Substitutions in a nanobody against a Desulfovibrionaceae STAS domain-containing protein

The target was a STAS domain-containing protein from Desulfovibrionaceae: MELTRLEQGGKPIYAVAGKCTVEHAATLRQSLLKAVSEQNVLTLDVSGVEEADITFLQLLLATALTLEQNGGSLRRHGTISPAALAAARVSGFARTPKLANFFSDED

The starting nanobody, numbered sequentially rather than by an antibody scheme, was: EVQLVESGGGVVQPGGSLRLSCAASGFPIFESRAYWYRQAAGIERELIASITPKGTEAYVKSVKGRFTISRDNSENTMYLQMNSLRAEDTGLYYCATIVPPGLMAEQRRHWGQGTLVTVSS

In silico complex, binder last:
Amino acid sequence: MELTRLEQGGKPIYAVAGKCTVEHAATLRQSLLKAVSEQNVLTLDVSGVEEADITFLQLLLATALTLEQNGGSLRRHGTISPAALAAARVSGFARTPKLANFFSDED
Amino acid sequence: EVQLVESGGGVVQPGGSLRLSCAASGFPIFESRAYWYRQAAGIERELIASITPKGTEAYVKSVKGRFTISRDNSENTMYLQMNSLRAEDTGLYYCATIVPPGLMAEQRRHWGQGTLVTVSS
Repeated sequence: MELTRLEQGGKPIYAVAGKCTVEHAATLRQSLLKAVSEQNVLTLDVSGVEEADITFLQLLLATALTLEQNGGSLRRHGTISPAALAAARVSGFARTPKLANFFSDED
Repeated sequence: EVQLVESGGGVVQPGGSLRLSCAASGFPIFESRAYWYRQAAGIERELIASITPKGTEAYVKSVKGRFTISRDNSENTMYLQMNSLRAEDTGLYYCATIVPPGLMAEQRRHWGQGTLVTVSS
């Protein structure tokens, strides 16, 4: 699992890739906390997520709530990987108000 | 069968240019998110550039403005144009992709074997 800060047209995008499961949750949590400290509007690319479980959705929700407390927001760049979408569907977290737009098919 | 083969690596002086190629087979490259990674000796592989199916490019800060990712759908090939090369760009360069879902139980990145780039005076 890795989280990489990329630049698209001068705007930061944070790409999440690999296994976003409970075994890697501490590393992912730490990376997301750093990204939140750097950005008020955090844009994530989750198309590279190879595996996900409910801990991934819990971390996304916590990230969204933290950003909202600071007047910001969590956004998605690009498509949602099948693994991330499956985890969102099974957990029900995609239908929560804080994550509904993140998981919407806006593209 | 998904296969990625990198080529175009070599030895170049600082300030020089190289164009890396990543030939894809078993799937159309334009339907997947594609990546370039590099690995310097003793360091974990790092993502440096990506391109979406829609053609949107993104780069890490260290290569932005010097490297350009692109693809040629008629050749089913992705490219990395590397300009203004520096000693710290030395490493093994990999292309990677996330193949669209099929009968696989999980989606994972597929990797090439890498092509070596050496920047030395």

All structures and effects on binding described here were computed, and none was measured.

1. T56D with A105P yielded a binder predicted to grip the target more firmly than the starting design. In CDR2, binder residue 56 lay against target Q8 as either threonine or aspartate, so it gained a negative charge but kept its partner. Residue 105 in CDR3 had no lasting target contact before or after, though proline may have helped by stiffening the loop. Neither substitution could be credited alone, and both were carried forward as the running best.

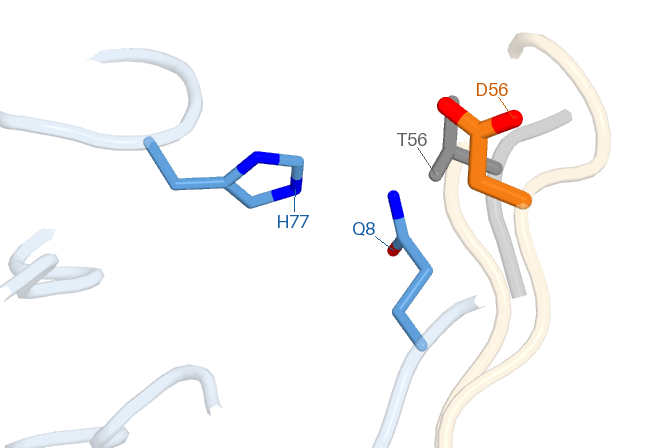
T56D is shown with target Q8 and H77, with the old side chain in gray, the new one in orange and target residues in blue. In every panel, a dashed line is a polar contact in that particular model; a bond that most other predictions lack is treated as absent in the text.

2. Q107M came back with its predicted affinity sharply down. Binder Q107, in CDR3, had rested against P82 in a target helix, and with methionine the model could no longer place the nanobody reliably. A hydrophobic side chain looks reasonable beside proline, but the glutamine's amide may have mattered for the loop's shape or its exposure to water. Q107 stayed.

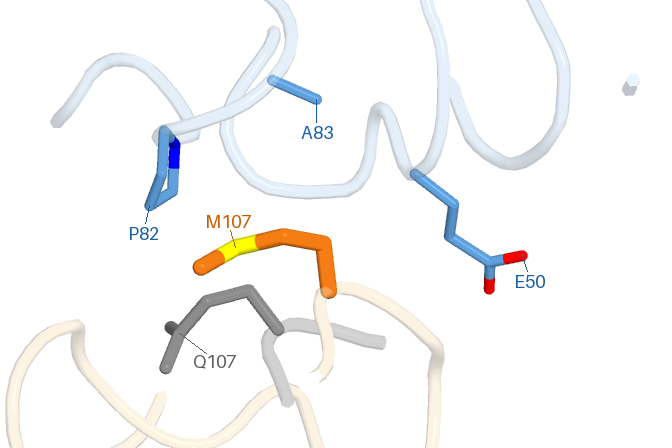
Q107M is shown with target E50, P82 and A83.

3. For P100R, the model expected binding to fall. Binder P100, in CDR3, had no persistent contact with the target, yet the arginine variant had no dependable binding mode. The contacts did not explain this. Proline restricts the backbone, so it may have held the loop in a useful shape, and it was retained.

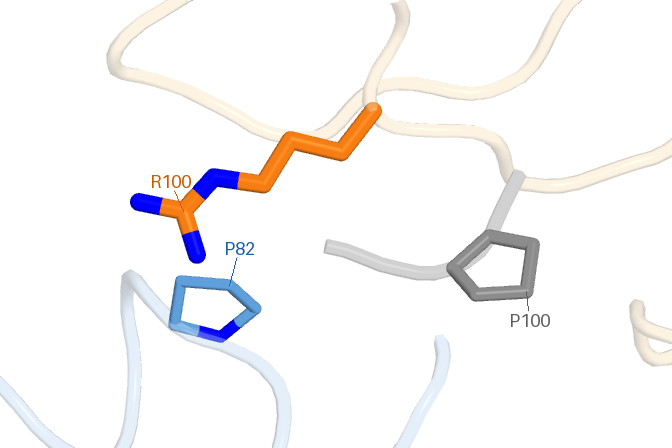
P100R is overlaid on the earlier design's pose, near target P82.

4. R33L produced a nanobody expected to hold the target more tightly than the running best. In CDR1, binder R33 had formed a salt bridge with target D45 and a hydrogen bond with target S47. Leucine gave up both and simply nestled against S47, while binder R109 lost some packing against target E50. Burying charged groups means stripping water from them, so the arginine's bonds may not have repaid their cost. R33L joined T56D and A105P in the running best.

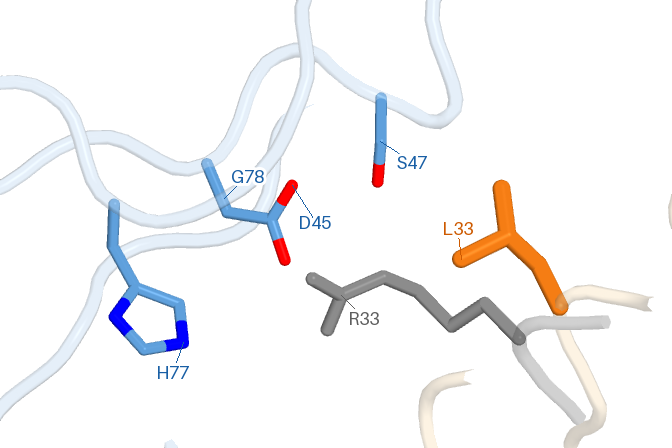
R33L is shown with target D45, S47, H77 and G78.

5. Y59M was flagged with a large drop in predicted affinity and was discarded. Binder Y59, in CDR2, had made a backbone-to-backbone hydrogen bond with E7 on a target strand, whereas the variant's placement was uncertain. Methionine offers the same backbone groups, so the tyrosine side chain presumably mattered indirectly, perhaps by positioning this stretch of CDR2.

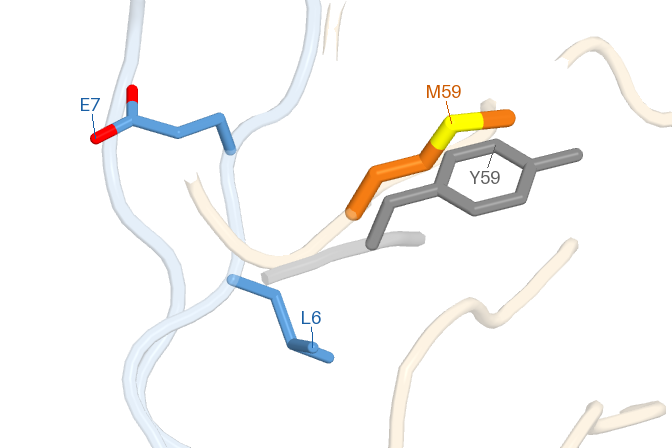
Y59M is shown with target L6 and E7.

6. For I98L, the model expected binding to fall steeply. Both residues at this CDR3 position sat against G48 in a target loop, but with leucine, binder R108 lost its contact with target E50. Glycine lets a partner come right up to the backbone, where exact shape can matter. Moving the side chain's branch point may have altered that fit and shifted CDR3, and I98 was kept.

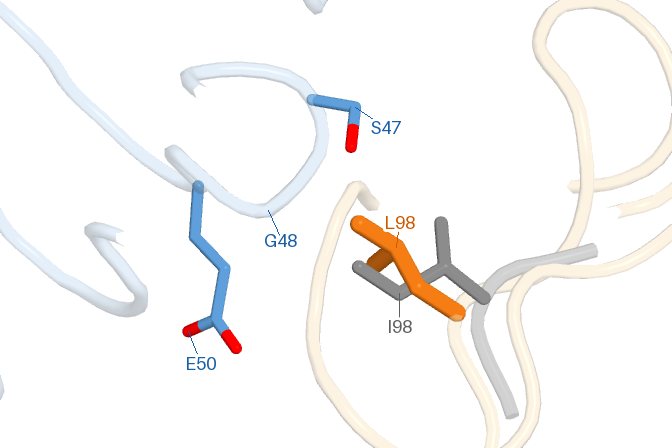
I98L is shown with target S47, G48 and E50.

7. Y59F gave a binder predicted to grip far less firmly than the running best. The parent had the main-chain hydrogen bond from binder Y59 to target E7, while the variant could not be docked with confidence. Phenylalanine removes only the hydroxyl, which suggested that an aromatic ring was not enough. The contacts revealed no target partner for that hydroxyl, so its role remained unexplained.

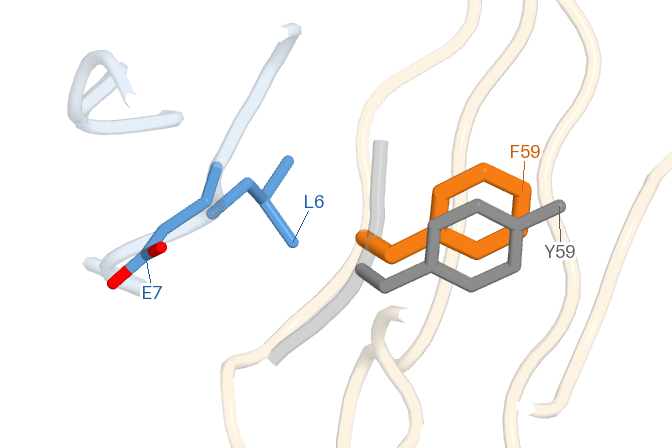
Y59F is shown beside target L6 and E7.

8. D56T with I98S registered a steep decline in predicted affinity, and neither was kept. Binder D56 had only grazed target Q8 and H77, and binder I98 had leaned on target G48. The variant had no trustworthy pose. Serine would remove most of the nonpolar surface at position 98, a plausible cause given round 6, but its effect could not be separated from the return to threonine at 56.

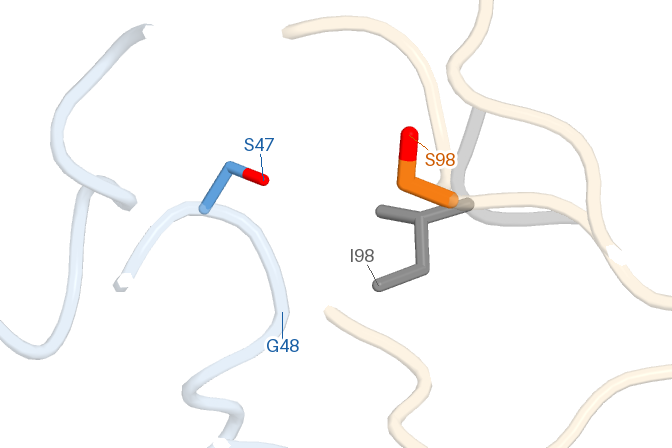
I98S is overlaid on the earlier design's pose, with target S47 and G48.

9. For R108T, the model expected much weaker binding. Binder R108, in CDR3, had lain against E50 in a target loop, and with threonine the complex became uncertain. That contact was packing rather than a salt bridge, but a long, positive side chain suits a glutamate neighbour. Threonine probably lacked the reach, the charge or both, and R108 stayed.

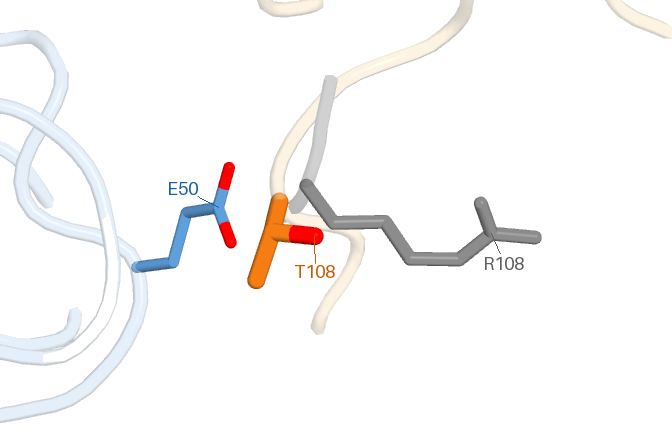
R108T is shown with target E50.

10. Y59V yielded a nanobody whose modelled hold on the target was far looser than that of the running best. No reliable pose remained in which to look for the backbone bond to target E7. Valine generally favors extended backbones, so strand preference alone apparently could not replace whatever support the larger tyrosine gave CDR2.

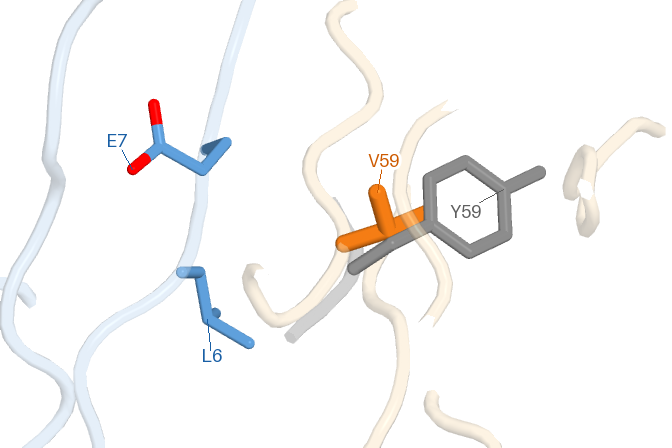
Y59V is shown with target L6 and E7.

11. R109K was marked far down in predicted affinity and was dropped. Binder R109, in CDR3, had formed salt bridges with target E2 and E50, plus a backbone hydrogen bond to E50. With lysine, the model settled on no convincing arrangement. The charge was unchanged, so the likely loss was arginine's broad guanidinium group, which can span two carboxylates more readily than a single amine can.

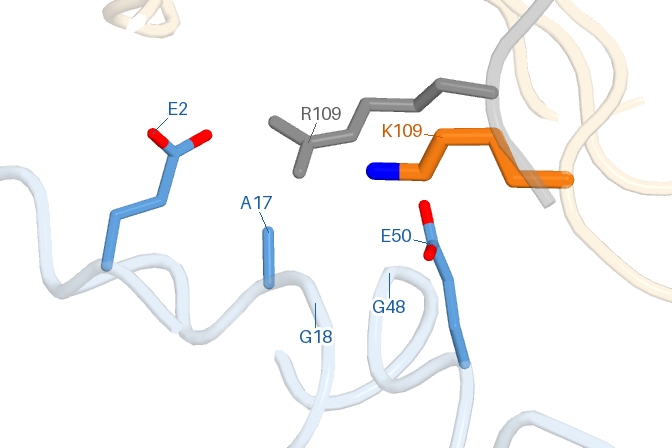
R109K is shown with target E2, A17, G18, G48 and E50.

12. For D56K, the model expected binding to drop sharply. Binder D56 had made only glancing contact with target Q8 and H77, yet the lysine variant could not be placed reliably. Such light contacts did not account for so large an effect. The reversed charge or the extra length may have been poorly tolerated, and aspartate remained.

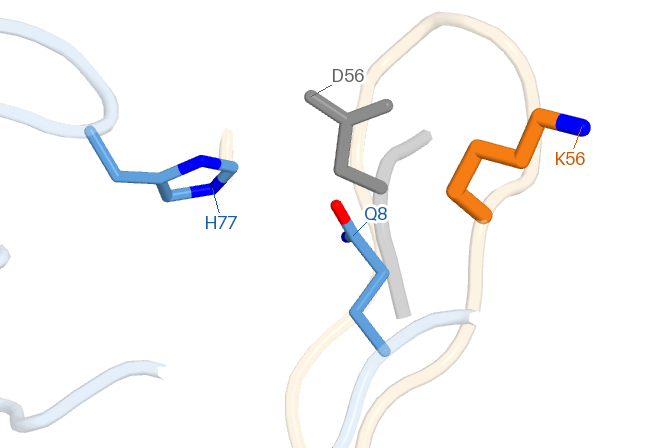
D56K is shown with target Q8 and H77.

13. Y59L made a binder predicted to cling much less tightly than the running best. The pose that paired the backbones of binder Y59 and target E7 gave way to an uncertain one. Together with methionine, phenylalanine and valine, leucine suggested that hydrophobic bulk could not stand in for tyrosine's combination of ring and hydroxyl.

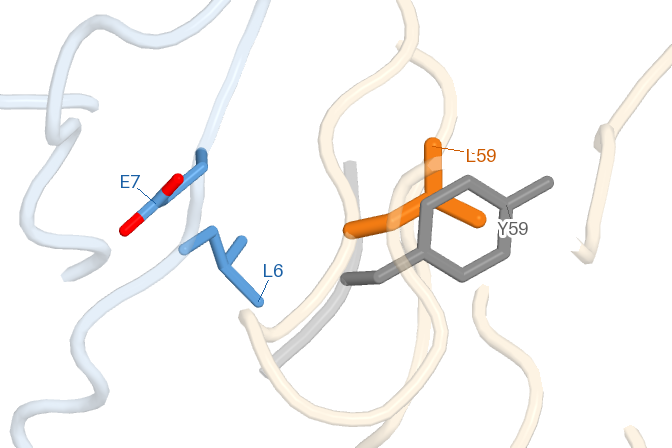
Y59L is shown next to target L6 and E7.

14. E57H with A58V came back with computed affinity heavily down, and both were discarded. In CDR2, binder E57 had brushed target E7 and Q8, and binder A58 had fitted against target L6. The variant's binding mode was unresolved. Valine may have crowded the target strand, or histidine may have disturbed CDR2, but the round did not distinguish the two.

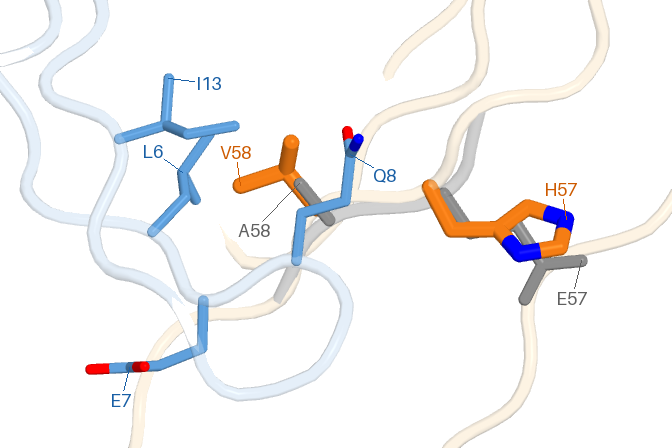
A58V and E57H are overlaid on the earlier design's pose, with target L6, E7, Q8 and I13.

15. For E106R, the model expected binding to rise greatly. This CDR3 position made no sustained target contact as either glutamate or arginine, so direct contacts did not explain the gain. One possibility was longer-range electrostatics, since the substitution turned a negative charge positive on a loop that engaged target E2 and E50. A change in the loop's preferred shape was another. E106R entered the running best alongside R33L, T56D and A105P.

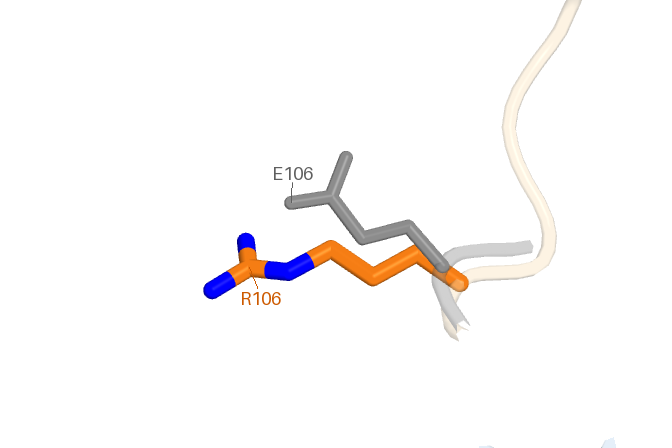
E106R is shown with no target residue close enough to be drawn.

16. R109K, now made on the design carrying R106, yielded a binder predicted to grip far less firmly than the running best. Binder R109 had still bridged target E2 and E50, and lysine again left the docking in doubt. Extra positive charge nearby did not rescue it, which supported the idea that this site depended on arginine's geometry.

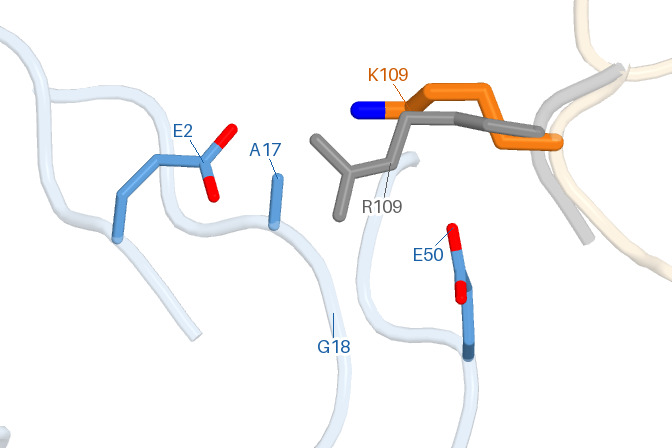
R109K is overlaid on the earlier design's pose, with target E2, A17, G18 and E50.

17. Q107M with R109K was flagged far lower in predicted affinity and was not kept. The pair altered both the CDR3 residue touching target P82 and the one bridging target E2 and E50, and no credible pose emerged. R109K alone had caused a large loss on this same background, and methionine evidently did not make up for it.

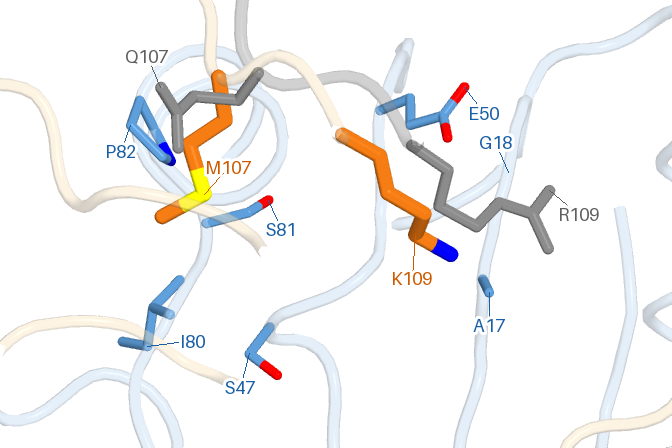
Q107M and R109K are shown with target residues including S47, E50, I80 and P82.

18. For P100R with Q107M, the model expected binding to fall a long way. Binder M107 still met target P82, residue 100 still had no stable partner on the target, and binder R109 even gained packing against target E50. The contacts therefore gave no reason for the loss. Each substitution had been unfavorable alone on an earlier background, perhaps through CDR3's shape, and neither was carried forward.

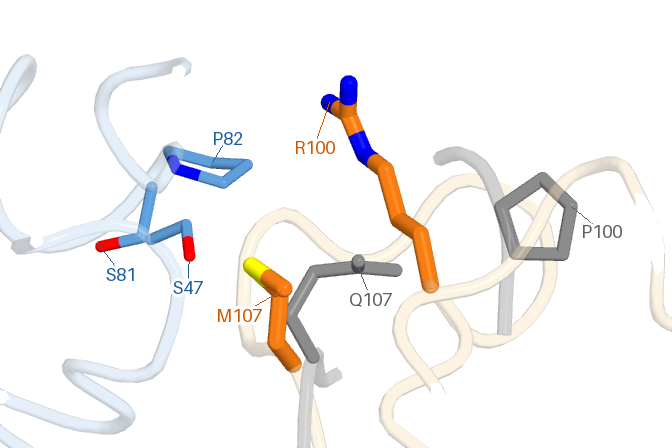
Q107M and P100R are shown with target S47, S81 and P82.

19. Y59T gave a nanobody expected to hold the target much more weakly than the running best, so tyrosine stayed. Binder T59 preserved the main-chain hydrogen bond with target E7, but binder D56 lost its packing against target Q8. The backbone bond alone was thus insufficient, which fitted the inference that tyrosine helped seat the surrounding CDR2 segment along the target strand.

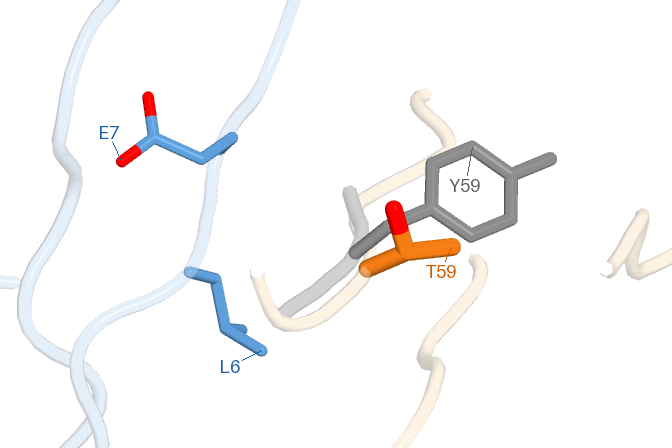
Y59T is shown with target L6 and E7.

The best design overall came from round 15 and carried R33L, T56D, A105P and E106R. It was predicted to bind far better than the starting nanobody, and its interface was modelled with confidence.

Its sequence was: EVQLVESGGGVVQPGGSLRLSCAASGFPIFESLAYWYRQAAGIERELIASITPKGDEAYVKSVKGRFTISRDNSENTMYLQMNSLRAEDTGLYYCATIVPPGLMPRQRRHWGQGTLVTVSS

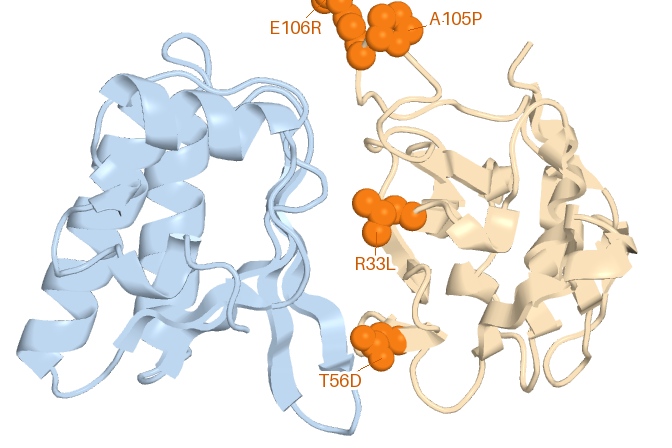
The final complex is shown with the target in pale blue, the binder in pale orange and the side chains that differ from the start as orange spheres.

At the target's acidic pair, E2 and E50, the predictions favored arginine. Binder R109 bridged both and R108 lay against E50, while framework Y37, which was never varied, hydrogen-bonded to E2. Elsewhere in CDR3, they favored isoleucine at 98 against target G48, glutamine at 107 against target P82, and proline at 100. In CDR1, a nonpolar leucine at 33 beside target S47 was preferred to a salt-bridging arginine.

Along the target strand from T4 to Q8, the predictions favored tyrosine at binder position 59, with its backbone bonded to target E7, over every replacement tried. Around it, the small binder A58 met target L6 and binder D56 met target Q8. Two untested framework residues completed this surface, with binder L47 against target T4 and L6, and binder K64 against target E7. D56 and P105 were shown to help only as a pair.

The predictions argued against treating conservative substitutions as safe, since Y59F, I98L and R109K each brought a large computed loss. They also argued against adding positive charge indiscriminately. Arginine was strongly favored at binder position 106, without any steady target contact, but arginine at 100 and lysine at 56 were both disfavored.